Changing a nanobody against a phosphopantetheine attachment site

The target is a phosphopantetheine attachment site from Thermomonosporaceae, possibly one domain of a larger protein.

Target sequence: MTRSETISHDELQSWLLDRIAFYLDRPAENIDPAVELARYGVDSVYAISIISDIEDHLQVEVDVAEARRRETVTDLTDYLLDLVA

Starting nanobody, numbered sequentially along its chain: EVQLVESGGGLVQPGGSLRLSCAASGFTSGLRRMSWVRQAPGKGLEWVATITLRRGNTDYVDSVKGRFTISRDNAKKSLYLQMNSLRAEDTAVYYCAKIHSGRPGEISRGQGTLVTVSS

In silico complex, binder last:
């Protein structure tokens, strides 16, 4: 049984916002999924932690270079949905 | 619980090379990604390189691209960092690390191995 089998874009995006918000120590509602993630300033170790969170959550290996090319939470969500489809 | 032991650090001159090793033991099932992180004197932890254990996909911080190579040997449960063209700014304690999910900032690492690059 996997947690990723039926996840919707809204569910995954909300989950991802919660993870990023936790690492940034701010409320998830303060992170705009359409704004470039670079503006929020994610620590390099924390970026790998977020990748690891995604890998455990979706049960896949995530290519860090491809994930880093996604500028926004929305773009990253789209990429991750394609990866698990 | 995974146990990690780093080795291979030392004193080298600028332009020199070192190969770091990491032996993993204990509970290693479920490891998907391993990393090298480093801590320069008086600084915070910096991620250096990462590798996925199944596919071998790698990534590096920009400052070490072309100079460092991460690799693994799954049969020996070992992780390596080949460091070439070393510079003074590479001086740090290097840690082999599992950067955990589920608890932000949680890292399993060993005691580290010191690399000093000095003329």
């Amino acid at each position: 049984m996997t947690r990723s089998e039926t996840i919707s874009h809204d569910e995954l995006q909300s989950w991802l916002l919660d993870r990023i918000a936790f690492y940034l120590d701010r409320p998830a509602e303060n992170i705009d999924p359409a704004v470039e993630l670079a503006r929020y300033g994610v620590d390099s170790v924390y970026a790998i932690s977020i990748i690891s969170d995604i890998e455990d959550h979706l049960q896949v290996e995530v290519d860090v270079a491809e994930a880093r090319r996604r500028e926004t939470v929305t773009d990253l969500t789209d990429y991750l949905l394609d990866l698990v489809a | 619980e995974v146990q990690l032991v780093e080795s291979g650090g030392g004193l080298v001159q600028p332009g020199g090379s070192l190969r770091l090793s990491c032996a993993a033991s204990g509970f290693t099932s479920g490891l998907r990604r391993m990393s090298w992180v480093r801590q320069a004197p008086g600084k915070g932890l910096e991620w250096v390189a990462t590798i996925t254990l199944r596919r071998g996909n790698t990534d590096y911080v920009d400052s070490v691209k072309g100079r460092f190579t991460i690799s693994r040997d799954n049969a020996k449960k070992s992780l390596y960092l080949q460091m070439n063209s070393l510079r003074a700014e590479d001086t740090a304690v290097y840690y082999c690390a599992k950067i955990h999910s589920g608890r932000p900032g949680e890292i399993s690492r060993g005691q580290g191995t010191l690399v000093t690059v000095s003329s």

All structures and outcomes here are model predictions, untested by experiment.

Is the binder a weaker or stronger partner with serine 101 changed to phenylalanine? Weaker, the prediction suggests. In the starting design, our first baseline, this CDR3 serine rests against Ser52 and Asp53 on a target helix. A large ring may not fit there, though the candidate has no reliable pose to show it.

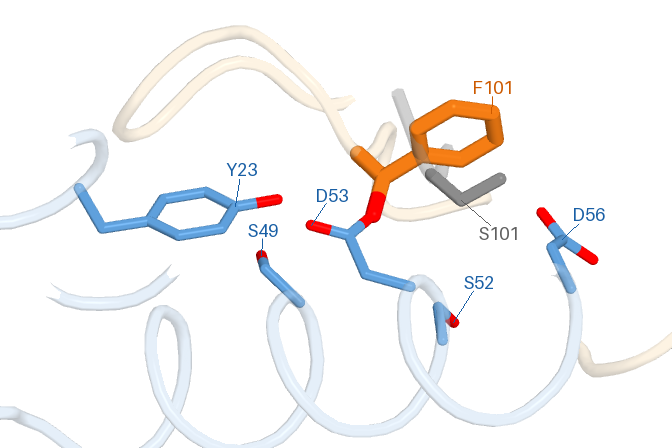
Serine 101 to phenylalanine near target Ser52, Asp53 and Asp56, with the old side chain gray, the new one orange and target residues blue. These views use one predicted model apiece and draw its polar contacts as dashes; the discussion ignores those that don't recur across predictions.

Would you keep or drop a candidate changing arginine 33 to asparagine, threonine 50 to leucine, threonine 52 to asparagine and aspartate 59 to tryptophan? Drop it; predicted binding suffers badly. Arg33 in CDR1 forms a salt bridge with target Glu55 and a hydrogen bond to the backbone of target Val62, while the three CDR2 residues lie by target Glu61 and Val64. The candidate cannot be placed confidently, and no single change can be blamed.

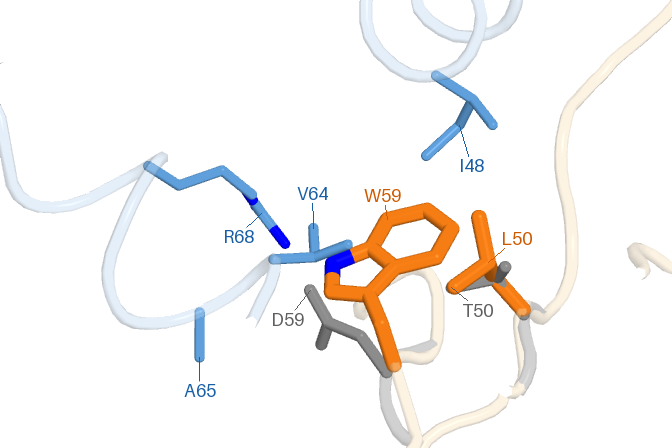
Aspartate 59 to tryptophan and threonine 50 to leucine, overlaid on the baseline pose near target Val64 and Arg68.

Can you tell me whether binding gets worse or better on changing serine 101 to leucine? Worse, the model predicts. Like phenylalanine, leucine brings greasy bulk to a polar spot beside target Ser52 and Asp53. With the pose uncertain, that mismatch remains an inference.

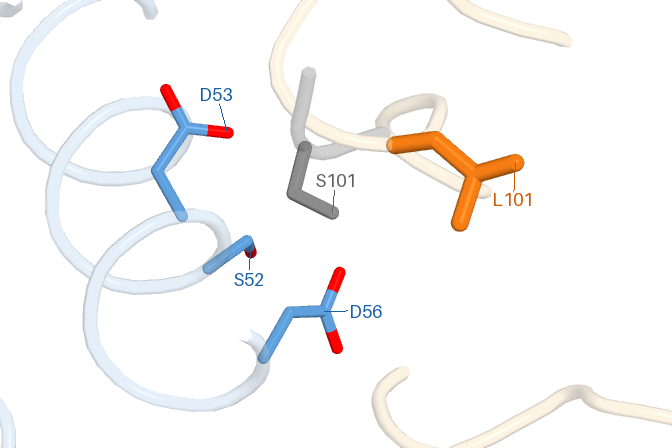
Serine 101 to leucine near target Ser52, Asp53 and Asp56.

Does changing threonine 50 to valine, threonine 52 to tyrosine, aspartate 59 to valine and serine 101 to threonine hurt binding? Yes, it is predicted to hurt. The CDR2 surface facing target Glu61 and Val64 becomes more hydrophobic, and binder position 101 gains a methyl group. No dependable pose emerges to say which matters.

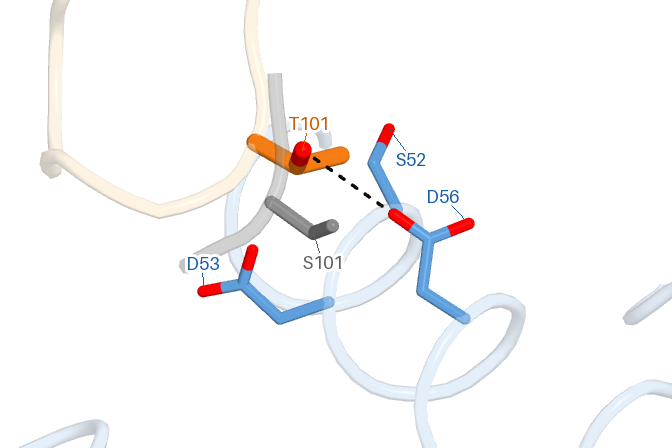
Serine 101 to threonine near target Ser52, Asp53 and Asp56.

Put plainly, does changing arginine 32 to tryptophan and arginine 55 to tyrosine help or harm binding? It harms predicted binding. Arg32 in CDR1 grazes target Glu55, Asp56 and Gln59, and Arg55 in CDR2 leans on target Glu61. The new pose is uncertain, but removing two positive charges may weaken attraction to this acidic patch.

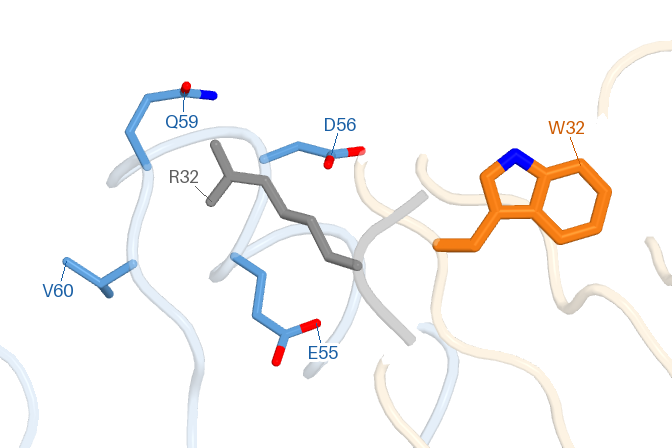
Arginine 32 to tryptophan near target Glu55, Asp56 and Gln59.

Is the binder a weaker or stronger partner with threonine 52 changed to serine? Stronger, by prediction, and this becomes the baseline. The threonine only rests against target Glu61; serine keeps that contact and adds a hydrogen bond. Losing the methyl group may let the hydroxyl turn toward the carboxylate. Elsewhere, the backbone of binder Tyr60 gains a hydrogen bond to target Arg68.

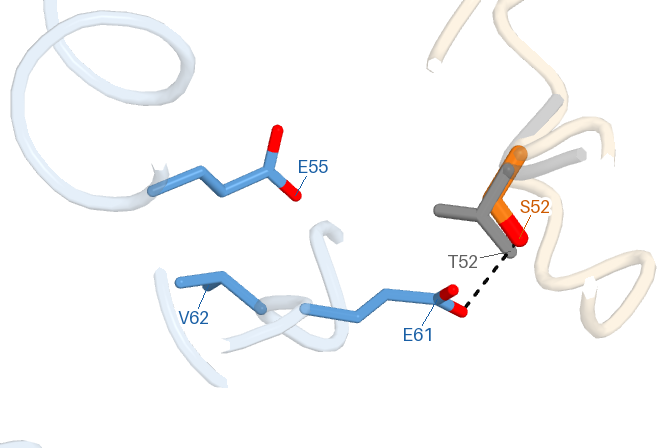
Threonine 52 to serine near target Glu55, Glu61 and Val62.

Would you keep or drop a candidate changing arginine 33 to glutamine, threonine 50 to isoleucine, serine 52 to asparagine and serine 101 to phenylalanine? Drop it; computed binding falls sharply. It replaces the side chains that bond to target Glu55 and Glu61, along with binder Ser101, which in this baseline also bonds to target Asp56. No trustworthy pose results. Phenylalanine 101 is unfavorable alone, but the other changes may add to the loss.

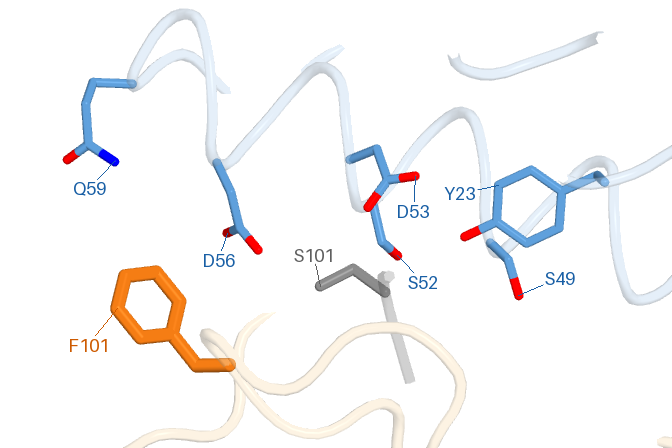
Serine 101 to phenylalanine, overlaid on the baseline pose near target Ser52, Asp53 and Asp56.

Does binding get worse or better on changing aspartate 59 to glutamate? Most likely neither, by prediction, so the baseline stays. Both acids at this CDR2 position touch target Val64 and Ala65 and form a salt bridge with target Arg68. The longer glutamate also lies against that arginine, and binder Arg55 gains a backbone hydrogen bond to target Glu61, without clear benefit.

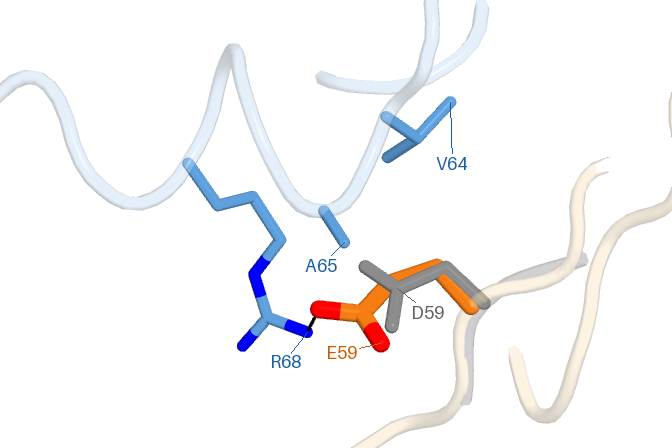
Aspartate 59 to glutamate near target Val64, Ala65 and Arg68.

Does changing glycine 30 to serine, arginine 33 to histidine, asparagine 57 to aspartate and aspartate 59 to glutamate hurt binding? No, it is predicted to help, and all four changes enter the baseline. Binder His33 hydrogen bonds to target Glu55, replacing the salt bridge, and touches target Glu61. Binder Glu59 again lies along target Arg68, Ser30 makes no lasting contact, and Asp57 sits near the like charge of target Asp63.

Neighboring contacts shift too. Binder Arg32 settles against target Glu55 and binder Arg54 forms a salt bridge with target Glu61, while binder Thr50 and Ser52 lose some packing. This rearrangement may explain the gain, but no one change can take the credit.

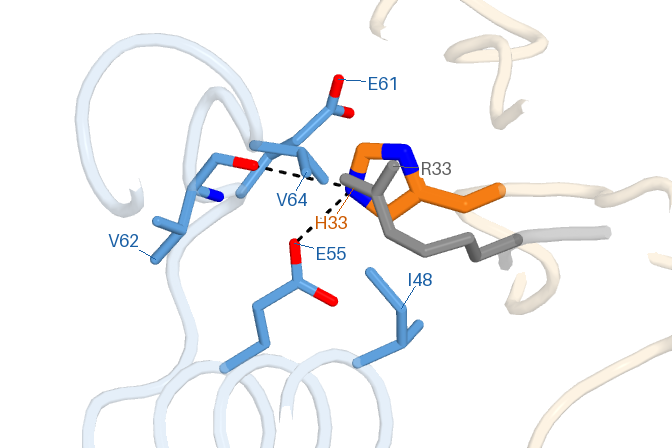
Arginine 33 to histidine near target Glu55, Glu61 and Val62.

Will you tell me plainly whether changing serine 101 to methionine and proline 104 to leucine helps or harms? It greatly harms modelled binding, leaving no reliable pose. Pro104 in CDR3 nestles against the target's aromatic Phe22, Tyr23 and Tyr46. Leucine is also hydrophobic but lacks the ring that may hold the loop in shape, and methionine again enlarges binder position 101.

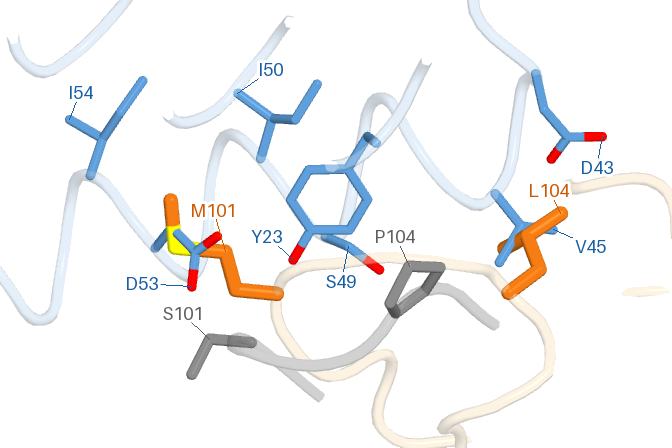
Serine 101 to methionine and proline 104 to leucine, overlaid on the baseline pose near target Tyr23, Ser49 and Asp53.

Is the binder a weaker or stronger partner with histidine 100 changed to glutamine? Much weaker, the model suggests. His100 in CDR3 bonds through its backbone to target Ser49, whereas glutamine holds no steady contact. Binder Gly102 also loses its backbone bond to target Tyr23, and binder His33 its packing against target Glu61. Since backbone bonds disappear, the histidine side chain may be supporting the loop's shape.

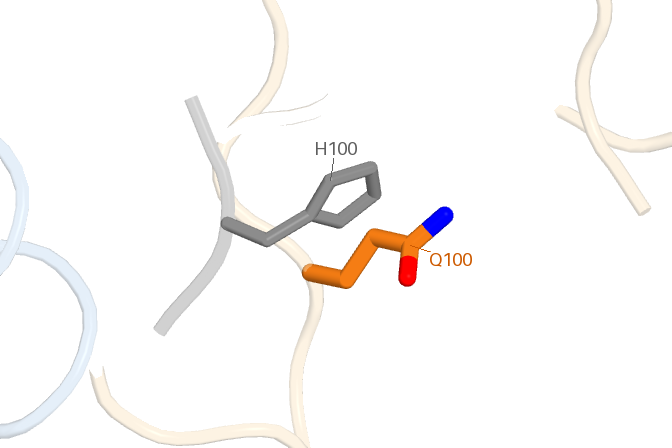
Histidine 100 to glutamine, with no target residue close enough to draw.

Would you keep or drop a candidate changing histidine 33 to tyrosine, aspartate 57 to asparagine, glutamate 59 to aspartate and isoleucine 107 to leucine? Drop it; expected binding suffers severely. Binder positions 57 and 59 merely return to their starting residues, and Ile107 only brushes target Val45. Tyrosine might be too large to take over histidine's bond with target Glu55, but the pose is uncertain and that change is not isolated.

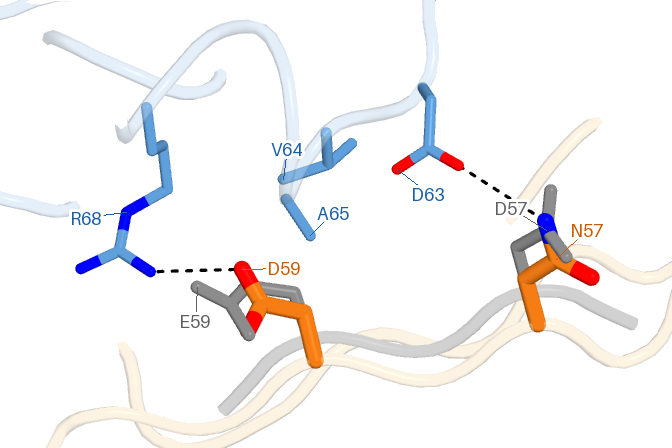
Glutamate 59 to aspartate and aspartate 57 to asparagine near target Asp63, Val64 and Arg68.

Can you tell me whether binding gets worse or better on changing glutamate 59 to methionine, serine 101 to leucine, proline 104 to isoleucine and glycine 105 to leucine? Far worse, by prediction. Methionine cannot keep the salt bridge with target Arg68. CDR3 also gains three bulky side chains, including one where Gly105 just skims target Tyr46. Lost charge and crowding are both plausible, with no firm pose to separate them.

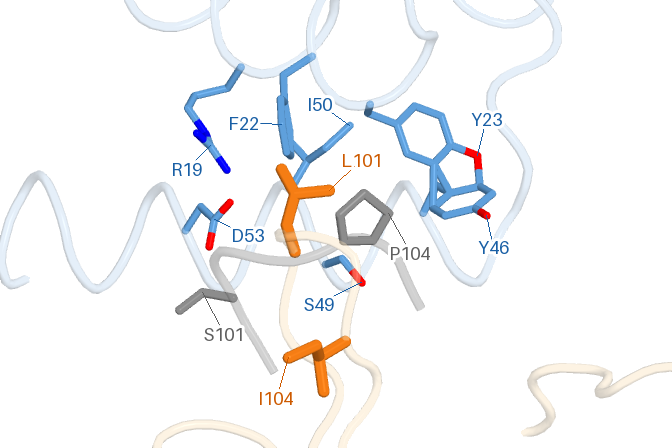
Serine 101 to leucine and proline 104 to isoleucine near target Phe22, Tyr23, Tyr46 and Asp53.

Does changing the binder's serine 52 to methionine and glycine 102 to aspartate hurt binding? Yes, it hurts predicted binding greatly. Methionine lies against target Glu61 and Val64 but gives up serine's hydrogen bond. Aspartate loses glycine's backbone bonds to target Tyr23 and Asp53 and puts a negative charge beside the latter. Binder Tyr60 also loses its bond to target Arg68. Repulsion and missing bonds could both contribute.

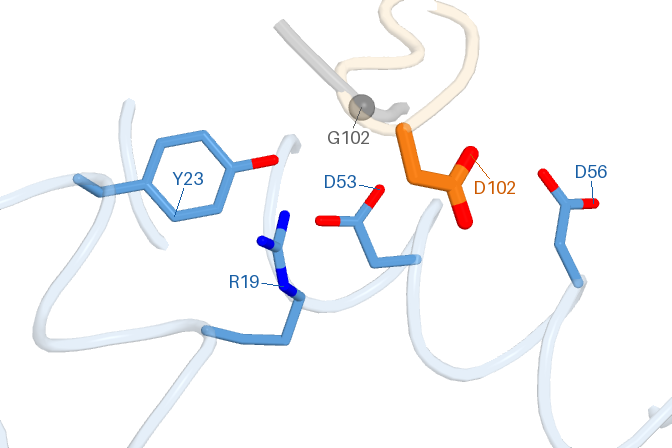
Glycine 102 to aspartate near target Tyr23, Asp53 and Asp56.

In plain terms, does changing lysine 98 to glutamine and isoleucine 99 to methionine help or harm? It harms computed binding. Binder position 98 has no steady contact either way. Ile99 in CDR3 fits against target Val45, Ile48 and Ser49, with a backbone bond to target Ser52. Methionine keeps only the first two contacts, and binder His100 loses its bond to target Ser49. The branched isoleucine may seat the loop better, though losing the lysine could also matter.

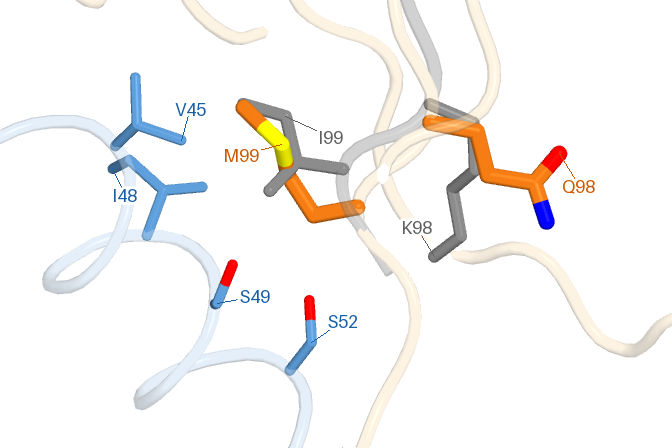
Isoleucine 99 to methionine and lysine 98 to glutamine, with target Val45, Ile48, Ser49 and Ser52.

Is the binder a weaker or stronger partner after changing threonine 58 to tryptophan and isoleucine 99 to leucine? Far weaker, the prediction indicates. Thr58 in CDR2 hardly reaches target Ala65, and tryptophan adds considerable bulk there. Leucine branches differently from isoleucine and may fit target Val45 and Ile48 less well. Without a settled pose, the cause stays open.

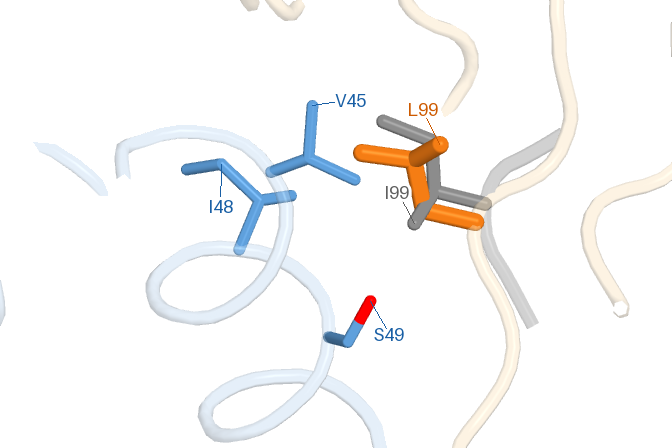
Isoleucine 99 to leucine near target Val45, Ile48 and Ser49.

Would you keep or drop a candidate changing histidine 33 to tryptophan, serine 52 to arginine, arginine 55 to leucine and arginine 103 to phenylalanine? Drop it; modelled binding suffers heavily. Binder His33 and Ser52 hydrogen bond to target Glu55 and Glu61 respectively, while the two original arginines touch the target only lightly. Larger residues may crowd that bonding site, although the candidate cannot be placed reliably.

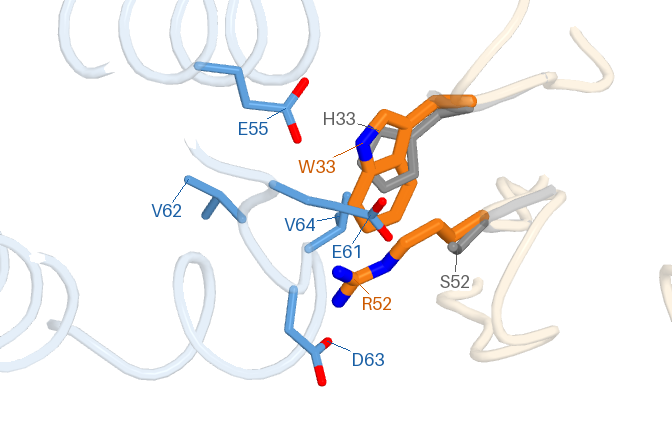
Histidine 33 to tryptophan and serine 52 to arginine, overlaid on the baseline pose near target Glu55 and Glu61.

Does binding get worse or better on changing leucine 31 to isoleucine and serine 101 to glycine? Better, the model predicts, and both changes are kept. Binder position 31 makes no lasting contact before or after. Glycine gives up serine's hydrogen bond to target Asp56 and only grazes target Tyr23, Ser49, Ser52 and Asp53, so its contacts do not explain the gain. Its small size or backbone freedom may suit the loop, but isoleucine 31 could contribute indirectly.

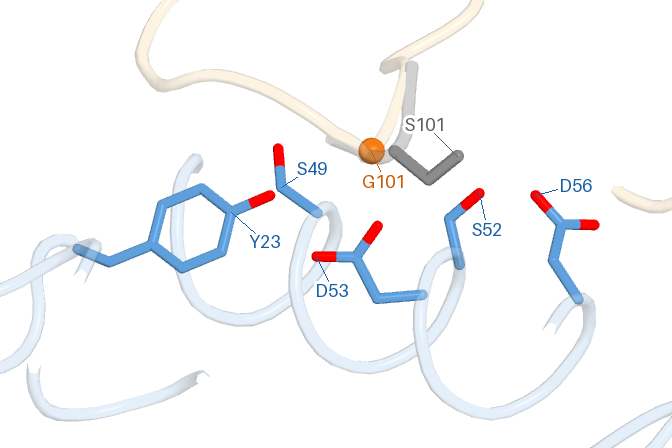
Serine 101 to glycine near target Tyr23, Ser49, Ser52, Asp53 and Asp56.

This candidate is the best overall, with predicted binding far better than the start and a confidently modelled interface. It carries Ser30, Ile31, His33, Ser52, Asp57, Glu59 and Gly101.

Final sequence: EVQLVESGGGLVQPGGSLRLSCAASGFTSSIRHMSWVRQAPGKGLEWVATISLRRGDTEYVDSVKGRFTISRDNAKKSLYLQMNSLRAEDTAVYYCAKIHGGRPGEISRGQGTLVTVSS

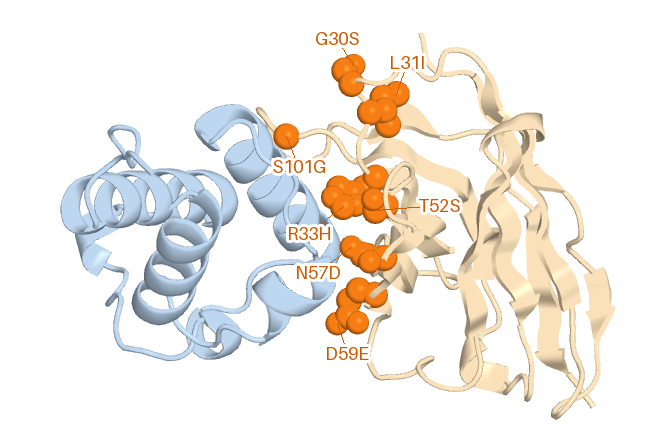
The final complex, with the target pale blue, the binder pale orange and side chains that differ from the start as orange spheres.

What does this target want from a binder? Against its acidic Glu55, Asp56 and Glu61, the predictions favor arginines at binder positions 32, 54 and 55, with compact hydrogen bonding residues, histidine at 33 and serine at 52. They also favor an acid at binder position 59 to pair with target Arg68. Hydrophobic contact comes from binder Trp47 and Ile99 against target Val45 and Ile48, and from binder Pro104 against target Phe22, Tyr23 and Tyr46.

In CDR3, the predictions favor His100, Gly101 and Gly102, a stretch whose backbone bonds to target Ser49, Tyr23 and Asp53. They argue against bulk at binder position 101 and glutamine at 100. Less certainly, since these changes come only in combinations, they disfavor an acid at 102, large replacements at 33 and 52, and giving up Ile99 or Pro104.